The target, a transcriptional regulator of the ArsR family: MRRSASAAPLFAALGDEVRLRLVARLCREGPLSITHLTAGSHVSRQAVTKHLRVMEQAGLMRSTRRGRESHWQLDPHRLDHARRYLDQISSQWDDALARLRRFVED

The starting design, a minibinder of 85 residues: SLARLRARLEKASKVIVADPDLSPENQAFFKLMTKIFIDQYIEELAAAGDEPDDEDEQQAKLKKFIVFLKEGFDRYKAVLKFYNQ

Predicted complex (target, then binder):
Amino acid sequence: MRRSASAAPLFAALGDEVRLRLVARLCREGPLSITHLTAGSHVSRQAVTKHLRVMEQAGLMRSTRRGRESHWQLDPHRLDHARRYLDQISSQWDDALARLRRFVED
Amino acid sequence: SLARLRARLEKASKVIVADPDLSPENQAFFKLMTKIFIDQYIEELAAAGDEPDDEDEQQAKLKKFIVFLKEGFDRYKAVLKFYNQ
Repeated sequence: MRRSASAAPLFAALGDEVRLRLVARLCREGPLSITHLTAGSHVSRQAVTKHLRVMEQAGLMRSTRRGRESHWQLDPHRLDHARRYLDQISSQWDDALARLRRFVED
Repeated sequence: SLARLRARLEKASKVIVADPDLSPENQAFFKLMTKIFIDQYIEELAAAGDEPDDEDEQQAKLKKFIVFLKEGFDRYKAVLKFYNQ
């Protein structure tokens, strides 16, 4: 969390399956209310709200009030940077998996 | 047992960060991601009641974990891909 454009939002997303599903849905569908995000999830509205606030505190999401209802959206610049980071390290990850494969094969 | 498998996964996964060319930031990221994936993998096996009992079963789960790591990393890349354009 030292640099604003680091992989920190990705760590938050990767640490929880519900949050990853919320991220995927917001990537695909754009801004959504808590009511829409809760529909089709297997967790309560209160749990969805807590997940959204965790991701907001990490800088991954922001809310915008539209009338009496808040809509949540991903921060496109932070996510673009996180995506580019994953692309940059992808070959190093593959190399690490190759080392692990050799180690497991004894 | 799943406890034995977890210990083996944790020991084997140390090679993931055993690259002196990784920056400290990348080493920290790989270590965190590996911990998350081990937790997820063990939880999935526990939920399925899949307890590896003998050495052959343990070894098979270790090999499947490598696929799990590859697919997990690729899934997160795919999730983030929709946001870039």

The site was mostly helical, comprising an N-terminal stretch of the target around F11, L14 and L20 and a C-terminal stretch from L79 to E105. The binder initially set helix 1 against target R99 and F103, helix 2 against Y85, I89 and W93, and helix 3 across both stretches. All structures and binding changes described here were computed, not measured. Each trial made replacements in the reference, the best binder up to that point.

## Trial 1

Together, F30M, L32I, F37R and R75K were expected to strengthen the complex, and the variant became the reference. The flexible M30 kept the phenylalanine's contacts with target I89, Q92 and W93 and also reached A96. I32 settled against target A8 and A12, while K75 added a salt bridge to target E17. These gains may have outweighed the losses, which included position 37's contact with target W93 and binder D19's salt bridge to target R99.

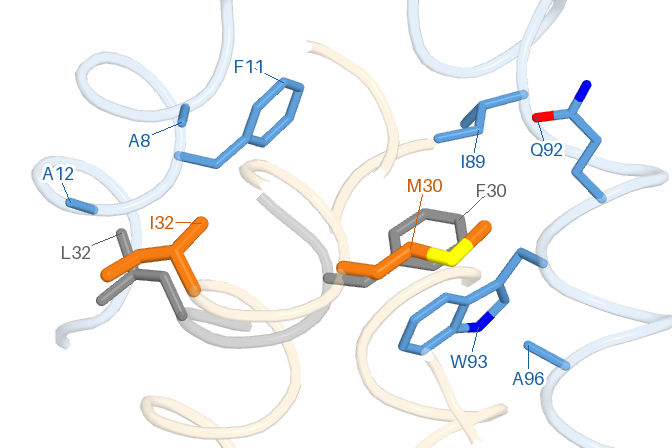
F30M and L32I near target A8, A12, I89 and W93, with old side chains in gray, new ones in orange and target residues in blue. Only one of the repeated predictions is pictured each time, with dashes for its possible hydrogen bonds; some don't hold up in repeat predictions, and the text doesn't count them.

## Trial 2

For the variant with F29L, I36R, L62I and L69H, predicted binding was far worse. The smaller L29 lost the ring's contacts with target L86 and I89. R36 hydrogen-bonded to the target backbone but brought positive charge close to target R19, and H69 put a polar ring against target W93 and L97. Any of these could have been costly.

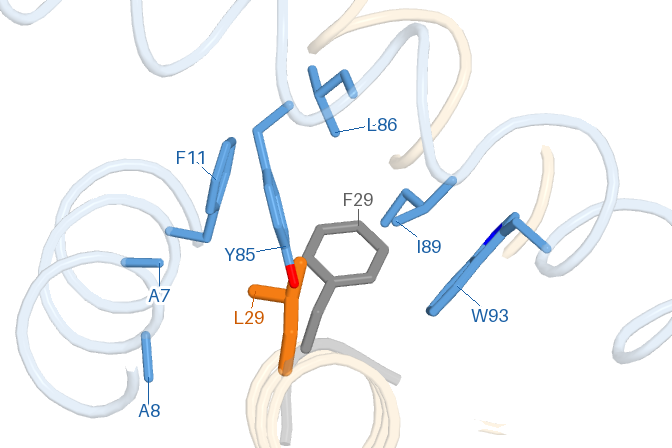
F29L among target F11, Y85, L86 and I89.

## Trial 3

For L22F, K70I, Y76F and V79L, the model expected binding to fall sharply. F22 gained contact with target A96 and R99, but I70 only grazed target L97, and L79 no longer met target L20. F76, lacking a hydroxyl, lost the hydrogen bond to the backbone of target F11 while retaining the ring's bulk. No single cause could be identified.

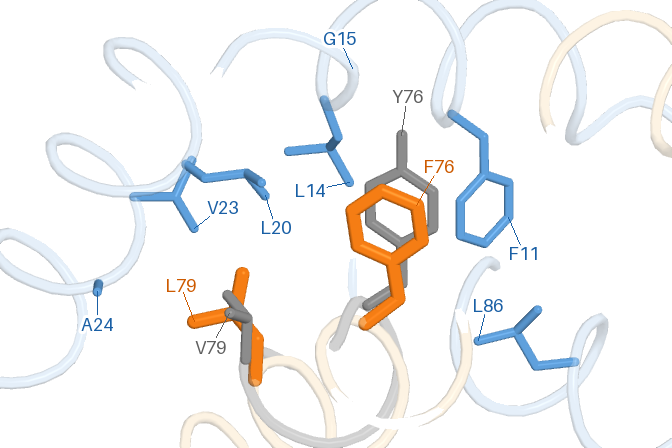
Y76F and V79L beside target F11, L14, L20, V23 and A24.

## Trial 4

The variant with F82L and Y83S was predicted to be a tighter binder, and it became the reference. F82 had hardly reached target C27, whereas L82 lay against both A24 and C27. S83 gave up the tyrosine's contacts with target C27 and P76, keeping L79. Smaller side chains may have let the end of helix 3 sit better, since binder L80 now met target L86 and binder N84 met target R83.

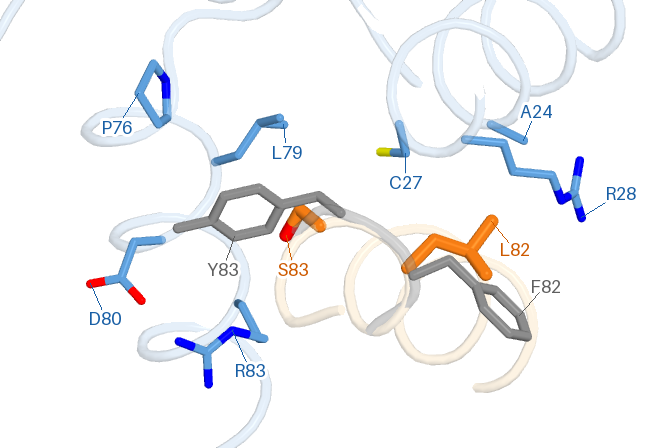
F82L and Y83S near target A24, C27, P76 and L79.

## Trial 5

When E25L and F73L were introduced, predicted binding was greatly weakened. Binder F73 had spanned target L86, I89, S90 and W93, but leucine reached only W93, probably leaving this largely nonpolar surface underfilled. L25 stayed against target Y85 but lost the glutamate's contacts with A5 and S6 and its hydrogen bond to the A7 backbone.

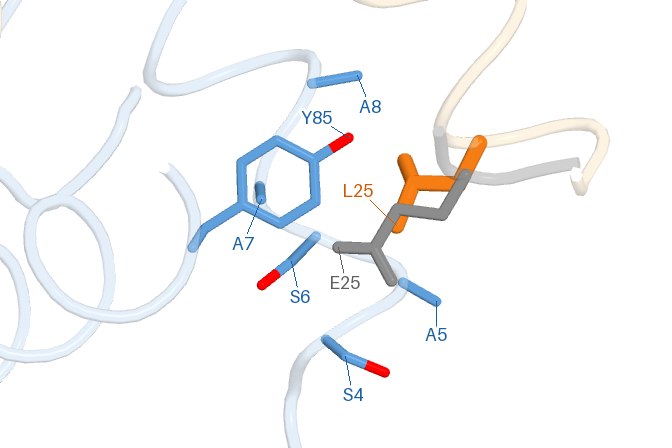
E25L beside target A5, S6, A7 and Y85.

## Trial 6

The variant carrying I16E, E25N, N26E and L62F was predicted to bind far less tightly than the reference. It could not be placed reliably on the target, so its contacts were unknown. In the reference, I16 had rested on target A96 and L100, an unpromising setting for a charge, and N26 had hydrogen-bonded to target Y85 and Q92.

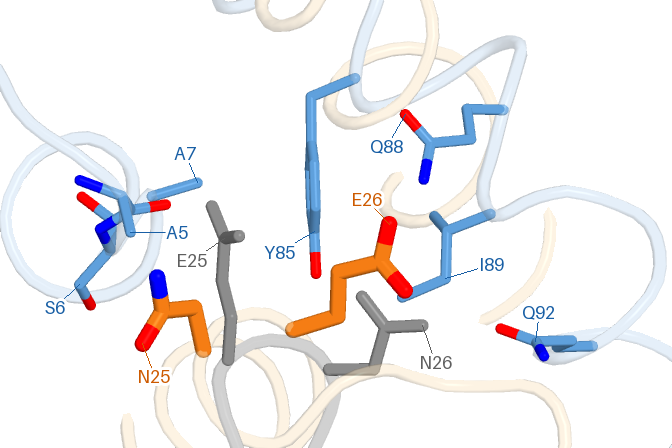
E25N and N26E, laid onto the earlier design's pose, near target A7, Y85, I89 and Q92.

## Trial 7

I66V with L69F was expected to weaken the complex. V66 still touched target L100, R101 and V104, though with a shorter side chain. F69 remained against target W93 but exchanged L97 for L100. The contacts changed too little to explain the result clearly.

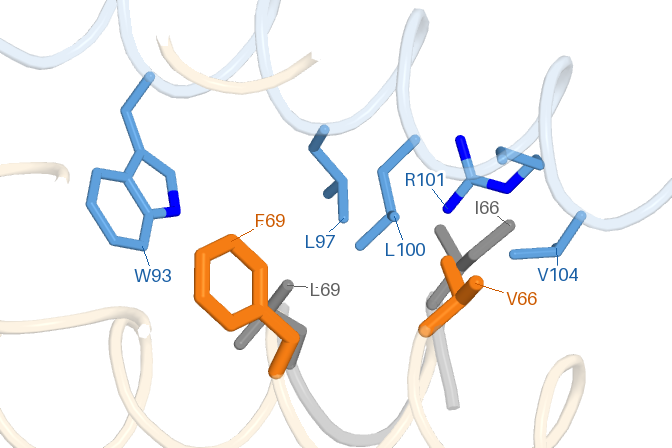
I66V and L69F against target W93, L97, L100 and V104.

## Trial 8

With A12L, E25A, F65Y and F73W, the modelled interface bound far worse. L12 extended from target F103 to L100 and V104, while the more polar Y65 lost steady contact with L100. A25 lost the glutamate's hydrogen bond and its contact with target Y85. W73 kept the same neighbors as phenylalanine, but its larger ring may have crowded helix 2, where F29, M30 and I32 each lost some target contact.

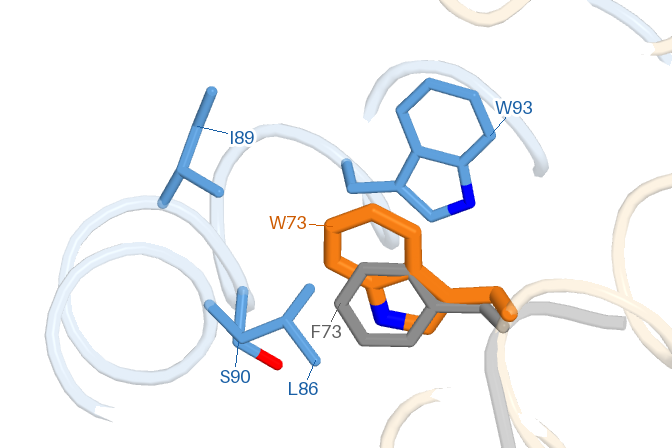
F73W among target L86, I89, S90 and W93.

## Trial 9

For Y76T, the model expected binding to rise, and this variant became the reference. The tyrosine had hydrogen-bonded to the backbone of target F11 and G15. Threonine gave up those bonds and the contact with target L20, but stayed against F11 and L14 and gained L86. Nearby, binder K77 formed a hydrogen bond to target S90, and binder L80 shifted from target F11 to L14. This single replacement suggested that a compact side chain let helix 3 fit better, enough to outweigh the lost bonds.

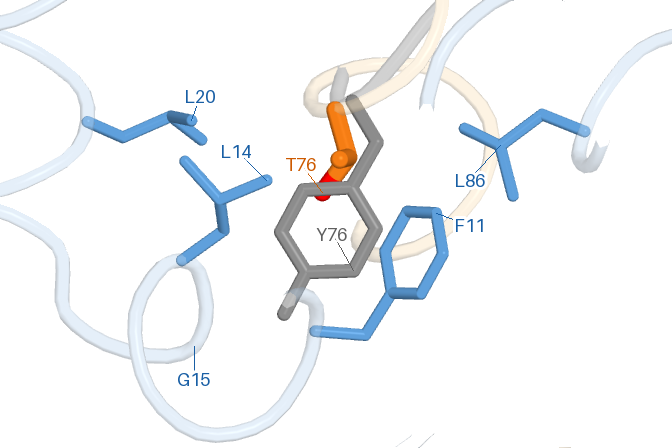
Y76T amid target F11, L14, G15, L20 and L86.

## Trial 10

The variant with E55D and S83Y was predicted to bind about as tightly as the reference, which was retained. Neither acid at position 55 made lasting contact with the target. Y83 reached beyond target L79 to C27, L74 and P76 without evident benefit, hinting that the gain in trial 4 owed more to F82L than to Y83S.

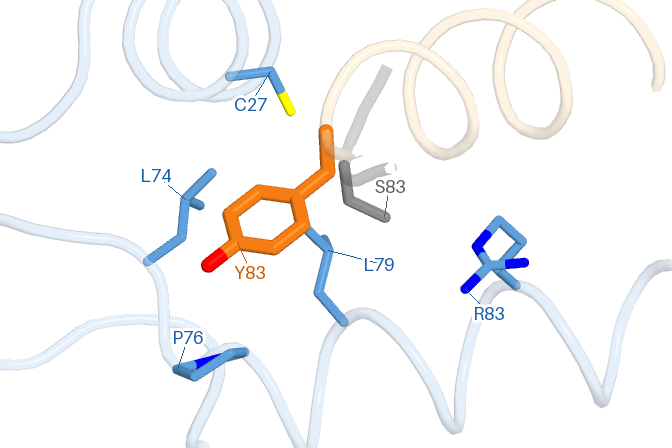
S83Y beside target C27, L74, P76 and L79.

## Trial 11

Introducing I36S and I66V weakened predicted binding. The small, polar S36 scarcely reached target A12 and G15, which isoleucine had covered, and V66 lost touch with target V104. Both replacements removed nonpolar packing, a likely reason for the decline.

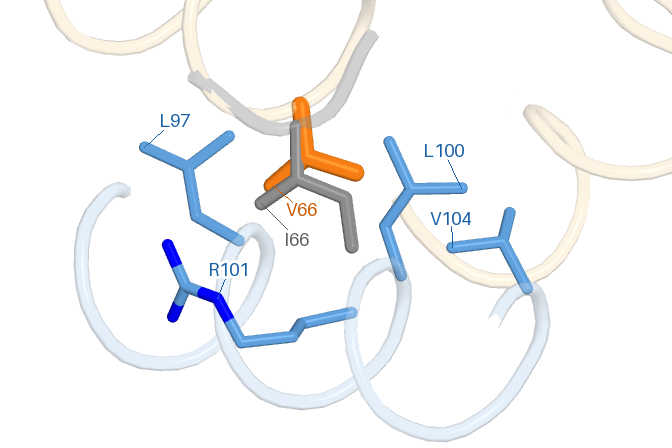
I66V near target L100, R101 and V104.

## Trial 12

The variant carrying N26D, T76Y, L82E and S83Y was predicted to bind less tightly than the reference. D26 kept the hydrogen bond to target Y85 but lost that to Q92, and the charged E82 made only glancing contact with target A24 and C27. Y83 regained its wider reach. Y76 recovered a hydrogen bond to the target F11 backbone but lost L86, and the bond from binder K77 to target S90 disappeared, consistent with trial 9.

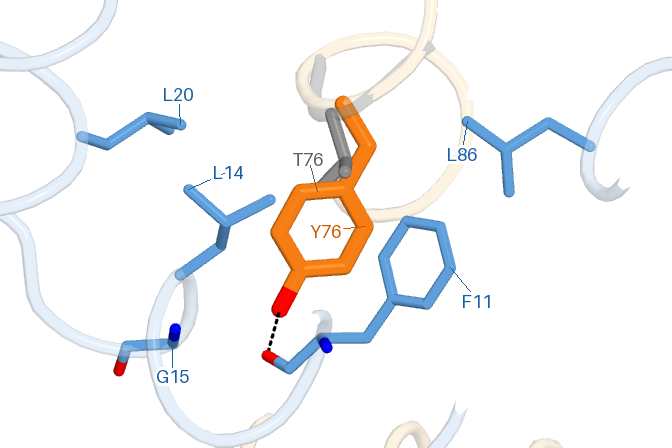
T76Y among target F11, L14 and L86.

## Trial 13

T34F was expected to leave the complex about as strong as before, and it was not carried forward. The new ring rested on target W93, which threonine had only brushed. In helix 1, however, V15 lost its contacts with target R99 and L100, while binder D19 gained a salt bridge to R99. The gains and losses may have canceled.

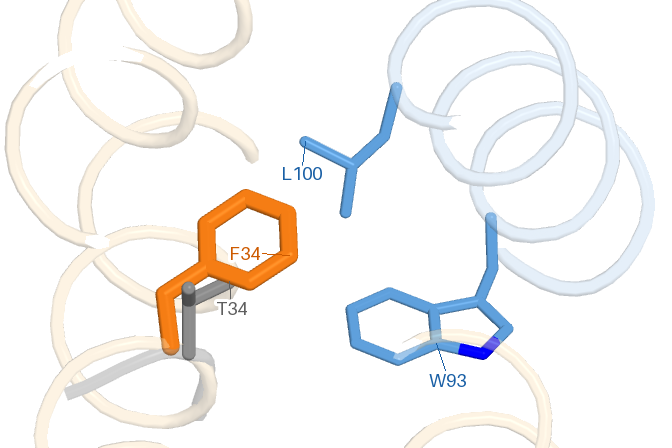
T34F near target W93 and L100.

## Trial 14

For the variant with V17D, L22H, E25H and K70I, predicted binding was far worse. No reliable arrangement with the target emerged, so contacts could not explain the result. In the reference, V17 and L22 had been peripheral, while E25 had lain against target Y85 and K70 against target L97.

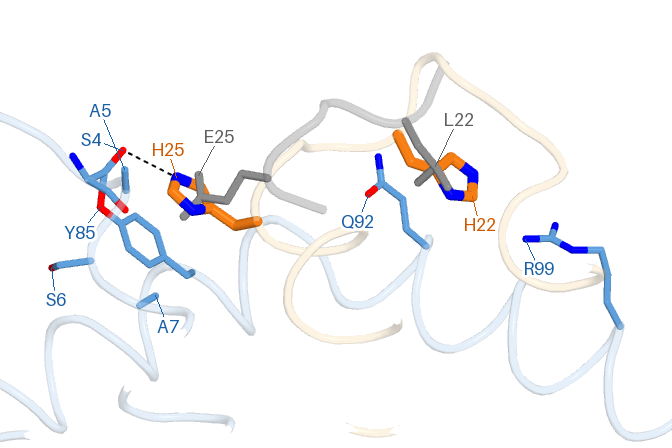
L22H and E25H near target Y85, Q92 and R99.

## Trial 15

For L22Q with L69F, the model expected a steep fall in binding. Q22, like the leucine, only skimmed the target, and F69 kept contact with target W93 and L97. Elsewhere, binder N26 lost its hydrogen bond to target Q92, F29 lost target L86, and F73 lost target I89. The larger ring may have unsettled these neighbors, although L22Q could also have contributed.

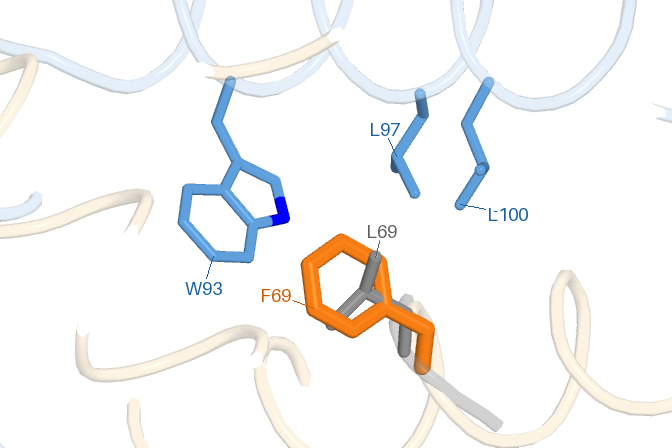
L69F against target W93, L97 and L100.

## Trial 16

The variant with P24M and K75E was predicted to bind about as tightly as the reference, and it was not adopted. Position 24 made no steady target contact with either residue. E75 still lay against target L20, but the reversed charge removed the salt bridge to target E17, suggesting that this ion pair contributed little.

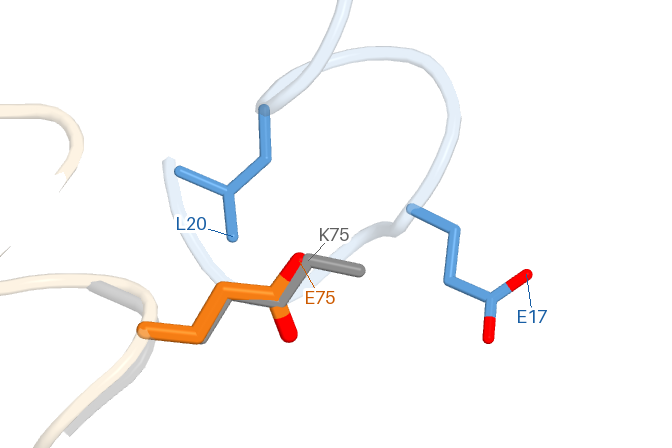
K75E beside target E17 and L20.

## Trial 17

When V15H, A18E, I36K and L80H were introduced, predicted binding was much weakened. H15 kept target F103 but lost R99 and L100, and E18 made no lasting contact. K36 traded packing on target A12 and G15 for a like charge near target R19. H80 touched only target R83, whereas leucine had also met L14, A82 and L86. Polar residues probably suited these largely nonpolar surfaces poorly.

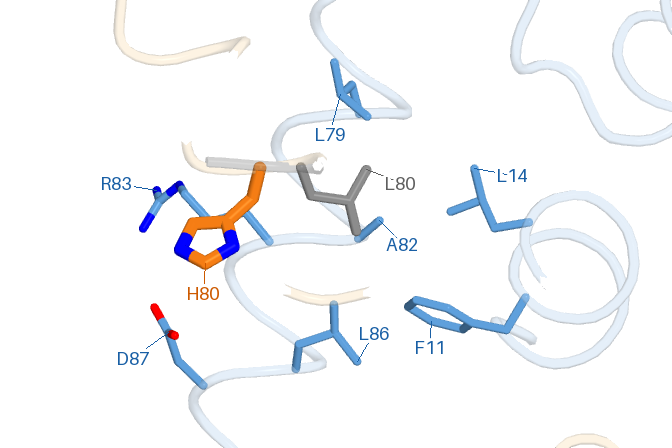
L80H among target L14, A82, R83 and L86.

## What the predictions favored

The best design was the reference from trial 9, carrying F30M, L32I, F37R, R75K, Y76T, F82L and Y83S. It had a confidently modelled interface and was predicted to bind far better than the starting design.

Its sequence: SLARLRARLEKASKVIVADPDLSPENQAFMKIMTKIRIDQYIEELAAAGDEPDDEDEQQAKLKKFIVFLKEGFDKTKAVLKLSNQ

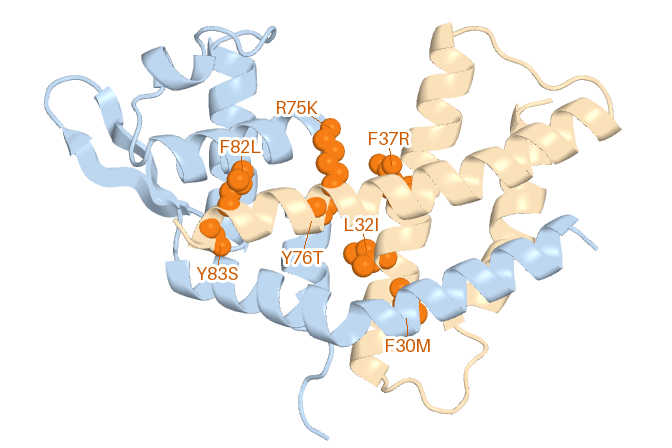
The final complex, with the target in pale blue, the binder in pale orange and side chains that differ from the start as orange spheres.

The predictions favored a nonpolar core of well-matched side chains. Binder F29, M30, L69 and F73 covered target L86, I89, W93 and L97, while V15, I16, F65 and I66 gathered around target L100. Toward the target's N-terminal stretch, they favored aliphatic residues at binder positions 32, 36, 79, 80 and 82, and a compact threonine at 76, the only improvement traced to a single replacement. Binder N26 and K77 supplied hydrogen bonds to target Y85, Q92 and S90. Binder positions 24, 34, 55, 75 and 83 appeared tolerant.

The remaining preferences came from combined replacements and were less certain. The predictions argued against positive charge at binder position 36, near target R19, and against polar residues at 15, 16, 80 and 82. They also disfavored replacing E25, shortening F29 or I66, putting a ring at 69, or making F73 either smaller or larger.